# Fitting a helical minibinder to NusG

The binder covers a patch of loops and strands on the transcription termination/antitermination protein NusG, where hydrophobic side chains lie among charged ones. It has 63 residues and two helices. Structures and binding outcomes alike are computed, and none has been measured.

Target sequence: MSEAEKIQGQWYTLQVLSNQENKVRDTLNRQLQLEDSVPVYEVCIPTGEVSDVKQGRRKTVDRKIYPGYVFVRMDLYREDGTIDERAWYFIKNIQGVISFMGGEHPLPLSESELLAFPPPMGPEVNAVAAPRKMWKVGDRVVITEGAFEGFEGTIAAVDDERQRLTIEVVIFDRKTPAELEFWQVEAAEV

Starting binder sequence: SPSERRMAMEIVEVLMSDVRSILRALIREAASSGNSERYKSMIDEVVDILQLLDYIQNYLRNQ

The predicted pose of the binder on its target:
């Protein structure tokens, strides 16, 4: 890494309203586009996947490692150690933000604390791999959710980018296409 | 509104469950009767209804 690529700012933890993490992130990013010279550089909601690898099943919801928290990289303190009030109120006025963790004297995450996080906060070795393609055209599956729950079908197309499947469901000799997500099917056994 | 969409989705889920039960019953009767041709038209109609419900559910999710 060159010296010119040193990352500015430190990571701070925000307490946010339950289930408002994405809204806070989106609002903060939008407001950053409207405001020049605010020393807020990056917003992160650390995510991970909870899955049963043996069954190929996982939930498509709640991939957050730290529910109720949003992380921001910013310069909160001036060189004299006092809080930059412009940066402080920029964060505090975001709808859905309860407070900085630590209240009136927030401490940034230390380098050792950041080691436990995935990128961009932590090292690349902590990256959660994108869900692997579990399905190929021709695979036999059982539909576990939706209109055709409980029926078997054959995968006709795989959209790896959106993680969606087109399944040909055969019902009494009738072939019926269905579109499902990777996690709404499971392998047909034996 | 969000609450109206949620209620409509719950109604569609109930209907889909009921229609699936009917479809399974028709398939069982077709298999046990030994005369599957008699039930084909009814099965096709129920599958059409299930596809419509699936379409409505996807429409509601993408609102």
């Amino acid at each position: 890494m060159s010296e010119a690529e040193k990352i500015q700012g430190q990571w701070y933890t925000l307490q946010v309203l339950s289930n408002q993490e994405n809204k806070v992130r989106d609002t903060l990013n939008r407001q950053l586009q409207l405001e020049d010279s605010v020393p807020v550089y990056e917003v992160c909601i650390p995510t991970g996947e909870v899955s049963d690898v043996k069954q190929g099943r996982r939930k498509t919801v709640d991939r957050k490692i730290y529910p109720g928290y949003v992380f921001v990289r910013m310069d909160l303190y001036r060189e004299d150690g006092t809080i930059d009030e412009r940066a402080w109120y920029f964060i505090k006025n975001i709808q859905g933000v309860i407070s900085f963790m630590g209240g009136e004297h927030p401490l940034p995450l230390s380098e050792s604390e950041l080691l436990a996080f995935p990128p961009p906060m932590g090292p690349e070795v902590n990256a959660v791999a994108a869900p692997r393609k579990m399905w190929k055209v021709g695979d036999r599956v059982v539909i576990t959710e939706g209109a055709f729950e409980g029926f078997e079908g054959t995968i006709a197309a795989v959209d790896d980018e959106r993680q969606r499947l087109t399944i040909e469901v055969v019902i009494f000799d009738r072939k019926t296409p269905a579109e499902l997500e990777f996690w709404q099917v499971e392998a047909a056994e034996v | 509104s969000p609450s109206e969409r949620r209620m409509a989705m719950e109604i569609v889920e109930v209907l889909m469950s009921d229609v699936r039960s009917i479809l399974r019953a028709l398939i069982r009767e077709a298999a046990s009767s030994g005369n599957s041709e008699r039930y084909k038209s009814m099965i096709d109609e129920v599958v059409d209804i299930l596809q419509l419900l699936d379409y409505i559910q996807n429409y509601l999710r993408n609102q």

Each trial makes its replacements in the running best, which is initially the starting binder.

## Trial 1

Q: In helix 2, V47 rests against target I171 and R174, and D48 forms a salt bridge with R174. Weaker or stronger: the binder with V to Q at position 47 and D to Y at position 48?

A: Much weaker, by prediction, with no reliable bound pose. Adding polarity to a hydrophobic contact and removing a charge pair may both hurt. The starting binder remains the running best.

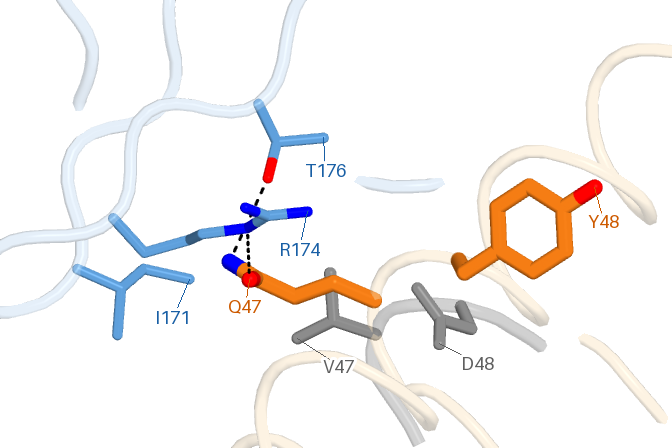
V to Q at position 47 and D to Y at position 48, with old side chains gray, new ones orange and target I171, R174 and T176 blue. In every panel, a dashed line is a polar contact in that particular model; the text counts only contacts that most of the models share.

## Trial 2

Q: In helix 2, S36 touches target F172, and V47 touches target I171 and R174. In what direction, if any, would S to R at position 36 and V to I at position 47 move binding?

A: Upward, in the prediction, and both are carried forward. The pose shifts: R36 keeps the F172 contact and adds a salt bridge to target D173, I47 keeps valine's partners, and binder K40 reaches F172. Either the charge pair or fuller hydrophobic packing could be responsible.

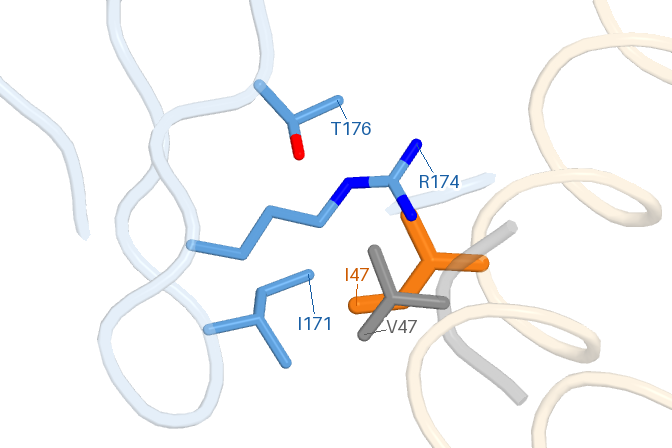
V to I at position 47, with target I171, R174 and T176.

## Trial 3

Q: R20 in helix 1 hydrogen-bonds to the backbone of target G146 and A147 and forms a salt bridge with target E149. How would R to I at position 20 affect the bound state?

A: The modelled bound state is greatly destabilised, leaving no dependable pose, and the replacement is dropped. The likely reason is that isoleucine offers neither side-chain hydrogen bonds nor positive charge.

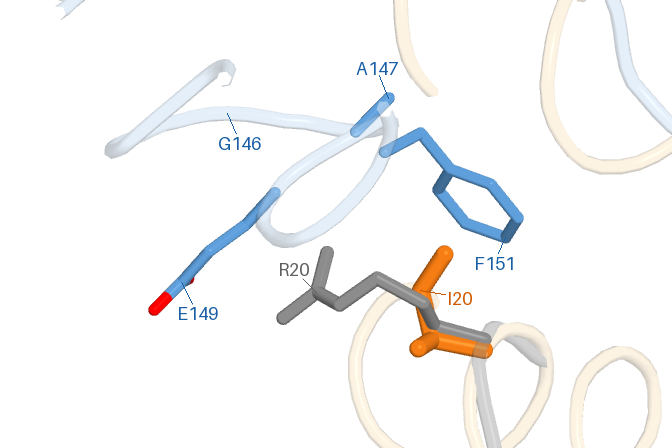
R to I at position 20, with target G146, A147, E149 and F151.

## Trial 4

Q: R6 in helix 1 has no lasting target contact. After R to W at position 6, how well does this binder bind?

A: About as well as before, the prediction suggests, so the running best stands. The pose shifts and binder M16 touches target G146, but W6 finds no steady partner, which may explain the indifference.

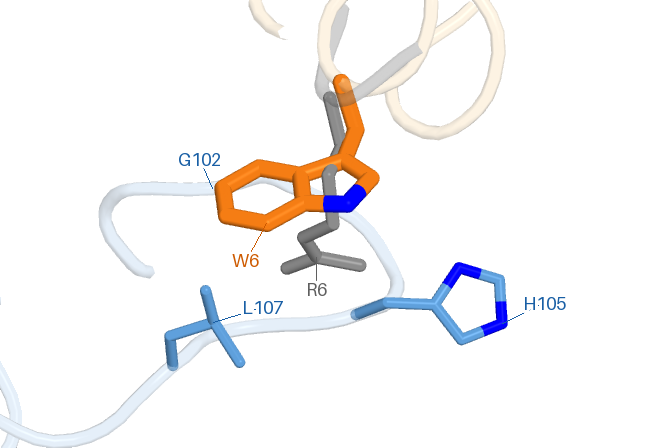
R to W at position 6, with target G102, H105 and L107.

## Trial 5

Q: Binder R20 engages target G146, A147 and E149, while Q51 in helix 2 hydrogen-bonds to target R174 and touches T176. What is the binding outcome of R to F at position 20 and Q to E at position 51?

A: A large predicted reduction, without a trustworthy pose, so neither is kept. Phenylalanine cannot reproduce arginine's polar bonds, a plausible cause, though E51 may contribute.

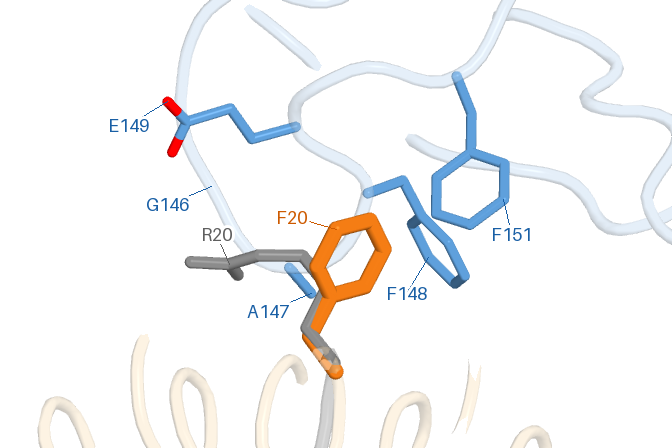
R to F at position 20, with target G146, A147, F148 and E149.

## Trial 6

Q: Binder R20 bonds to the target loop carrying E149, and binder I47 lies against target I171 and R174. Are R to I at position 20 and I to R at position 47 together positive, negative or null for affinity?

A: Strongly negative, as computed. No convincing pose emerges, and both are discarded. I20 is already damaging alone, so any further cost of placing R47 beside the target's positive R174 is uncertain.

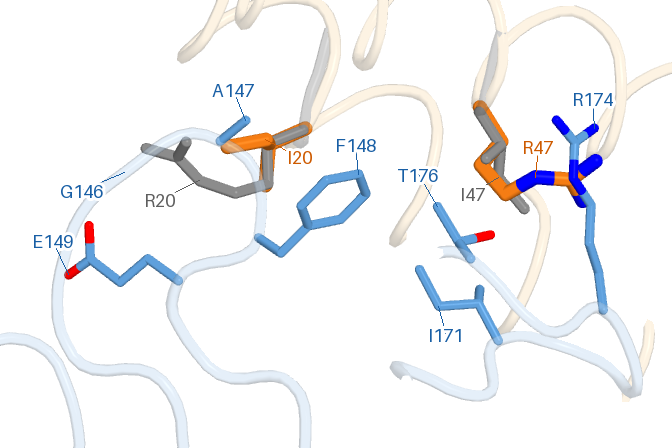
R to I at position 20 and I to R at position 47, with target A147, E149, I171 and R174.

## Trial 7

Q: In helix 2, K40 leans on target F172, while R61 has no steady partner. Weaker or stronger: the binder with K to I at position 40 and R to Y at position 61?

A: Neither, by prediction, and the running best stays. I40 loses the F172 contact. Y61 hydrogen-bonds to target T27 and the backbone of target K23 and V24, and touches target Q95. Binder E13 and N58 also gain hydrogen bonds. Gains and losses may cancel.

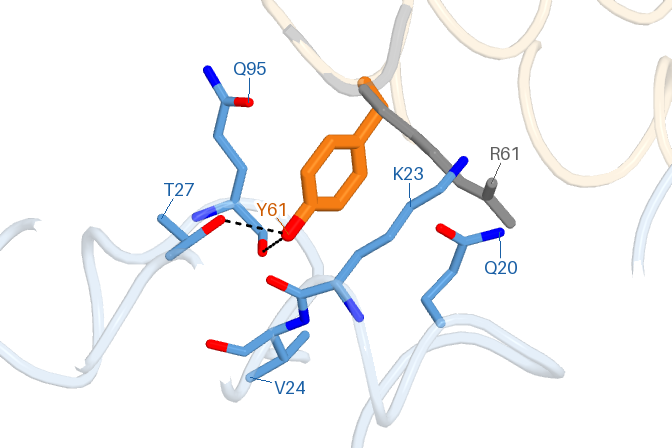
R to Y at position 61, with target K23, V24, T27 and Q95.

## Trial 8

Q: P2 in helix 1 makes no sustained contact, and binder K40 touches target F172. Which way, if any, would P to N at position 2 and K to R at position 40 move binding?

A: Upward, as modelled, and both join the running best. N2 stays unengaged, while R40 lies against F172 and hydrogen-bonds to its backbone. That added bond is the likelier cause, although this trial cannot separate the two replacements.

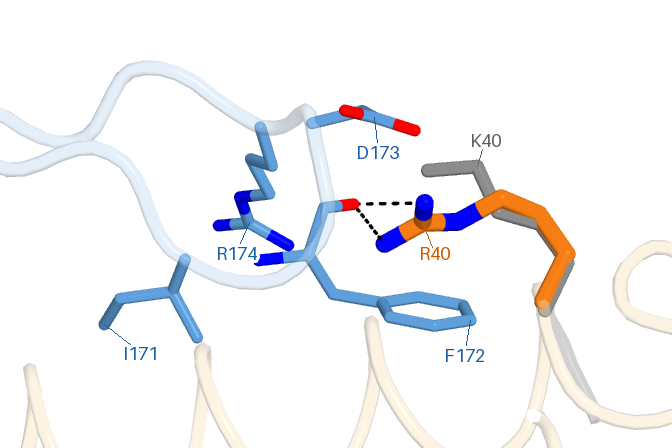
K to R at position 40, with target I171, F172, D173 and R174.

## Trial 9

Q: R5 in helix 1 grazes target Q95, and binder D48 pairs with target R174. How would you characterise the impact of R to M at position 5 and D to W at position 48 on the bound state?

A: It is predicted to be destabilised, so neither is retained. Neither new side chain holds a target contact, and binder D44 loses its hydrogen bond to R174. A looser grip on that arginine may explain the decline, though M5 could share the blame.

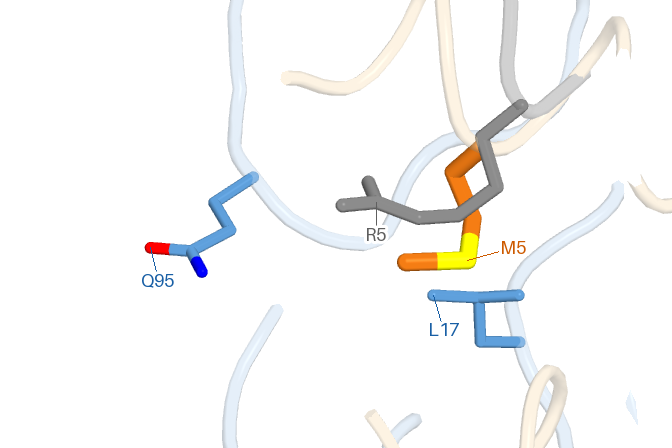
R to M at position 5, with target L17 and Q95.

## Trial 10

Q: E10 in helix 1 has no regular partner on the target. After E to D at position 10, how well does the binder bind?

A: It is expected to bind about as well as before, and E10 stays. D10 also lacks a partner, so shortening the side chain while preserving its charge probably matters little.

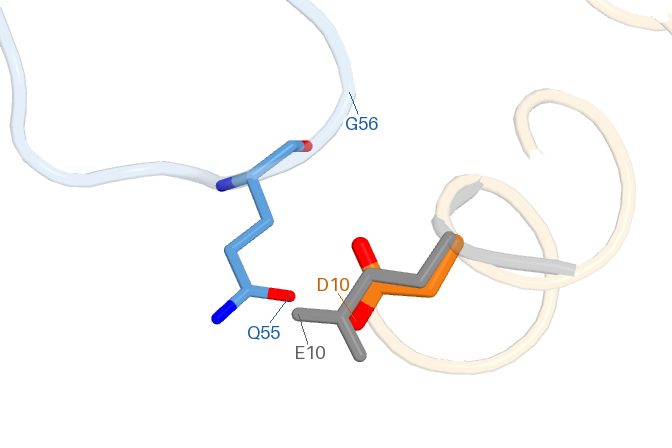
E to D at position 10, with target Q55 and G56.

## Trial 11

Q: In helix 2, L50 nestles against target A147 and F148, and N58 brushes target R164 and E179. What is the binding outcome of L to W at position 50 and N to D at position 58?

A: A large computed reduction, with no reliable pose, and both are dropped. Tryptophan may be too bulky beside the loop, or aspartate may repel E179.

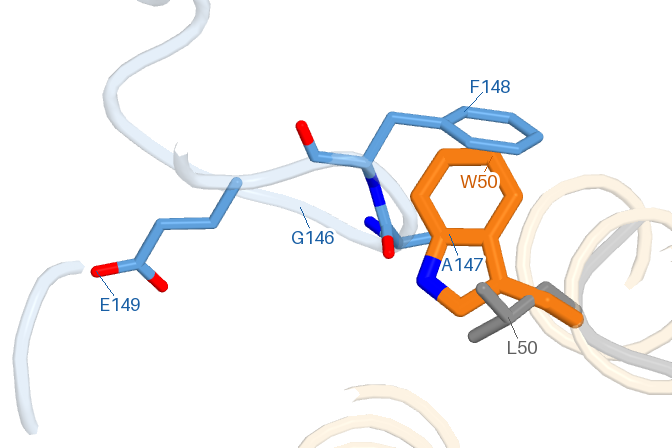
L to W at position 50, with target G146, A147, F148 and E149.

## Trial 12

Q: I27 in helix 1 and R40 in helix 2 both touch target F172, and R40 bonds to its backbone. Would you rate I to K at position 27 with R to W at position 40 as positive, negative or null for affinity?

A: Strongly negative, by prediction. The pose becomes uncertain, and neither is kept. Lysine brings charge to a hydrophobic contact, while tryptophan probably forfeits the backbone bond.

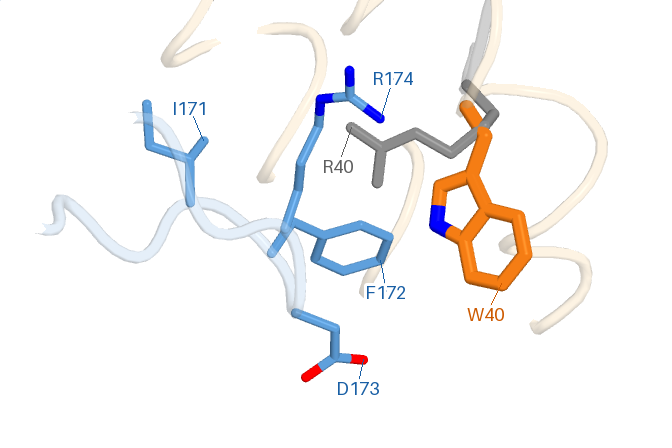
R to W at position 40, with target I171, F172, D173 and R174.

## Trial 13

Q: Binder R40 holds target F172 through packing and a backbone hydrogen bond. Weaker or stronger: the binder with R to V at position 40?

A: Weaker, as modelled, so R40 stays. V40 still touches F172 but lacks the bond, and binder I27 loses its F172 contact. This suggests that arginine supplies more than packing. Lysine also lacks the bond, so it may have less to lose in trial 7.

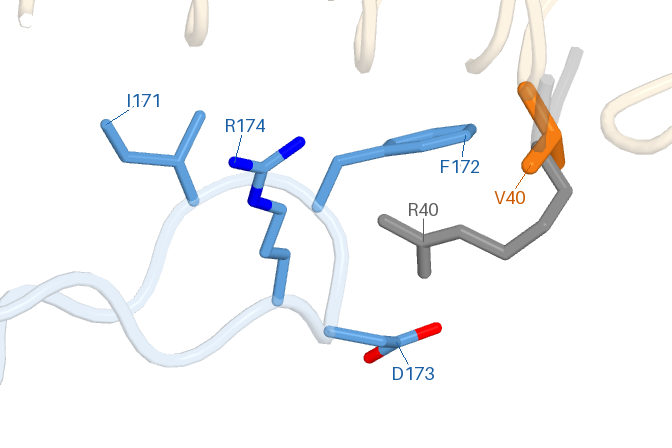
R to V at position 40, with target I171, F172, D173 and R174.

## Trial 14

Q: D54 in helix 2 sits against target A147 and F148. In what direction, if any, would D to Q at position 54 move binding?

A: Sharply upward, in the prediction, making this the running best. Q54 hydrogen-bonds to the backbone of A147 and touches target L180. The pose shifts: binder R20 meets target F151, binder Q51 bonds to the backbone of target P177, and binder R61 forms a salt bridge with target E145. A longer, neutral hydrogen-bond donor probably suits this exposed backbone better than an acid does.

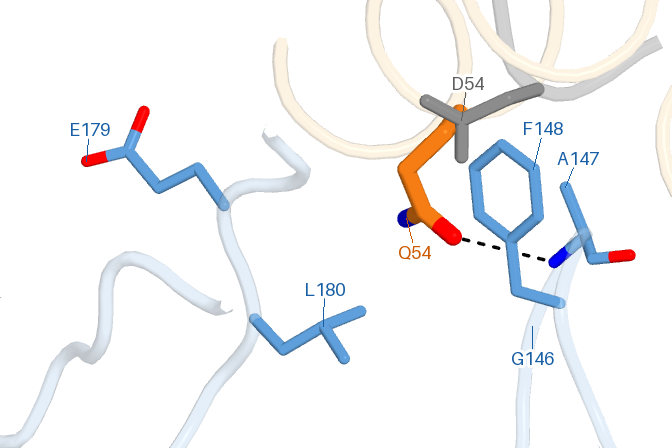
D to Q at position 54, with target A147, F148, E179 and L180.

## Trial 15

Q: I27 in helix 1 contacts target F172. How would I to L at position 27 affect the bound state?

A: Its predicted stability is essentially unaltered, and I27 stays. L27 touches target F151 and I171 as well as F172. The contacts do not explain why this wider reach brings no gain.

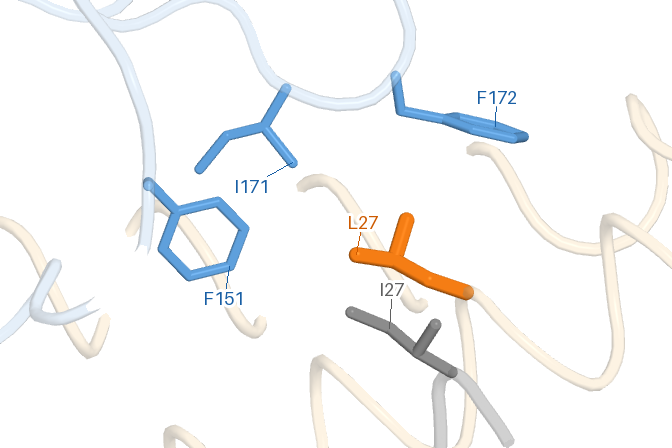
I to L at position 27, with target F151, I171 and F172.

## What the target wants

The overall best comes from trial 14 and is predicted to bind far better than the start, with a confidently modelled interface. It carries N2, R36, R40, I47 and Q54.

Final binder sequence: SNSERRMAMEIVEVLMSDVRSILRALIREAASSGNRERYRSMIDEVIDILQLLQYIQNYLRNQ

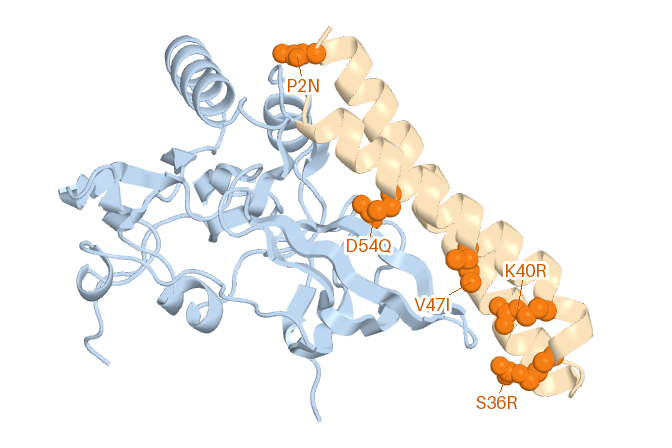
The final complex, with the target pale blue, the binder pale orange and side chains that differ from the start as orange spheres.

The predictions favor hydrophobic packing bordered by hydrogen bonds to the target backbone. At the target loop from G146 to E149, they favor arginine at binder position 20 and glutamine at 54. Around target F172, they favor arginine at binder position 40 and either isoleucine or leucine at 27. Single replacements support each of these choices.

Paired replacements give less certain support for binder R36 beside target D173, binder I47 and D48 beside target R174, and binder L50 against target A147 and F148. Binder L23 and I43 add hydrophobic packing but are untested.

The predictions argue against hydrophobic substitutes for binder R20 or R40, and against aspartate at 54. More tentatively, they disfavor polar or charged side chains at 27 and 47, and bulky aromatics at 48 and 50.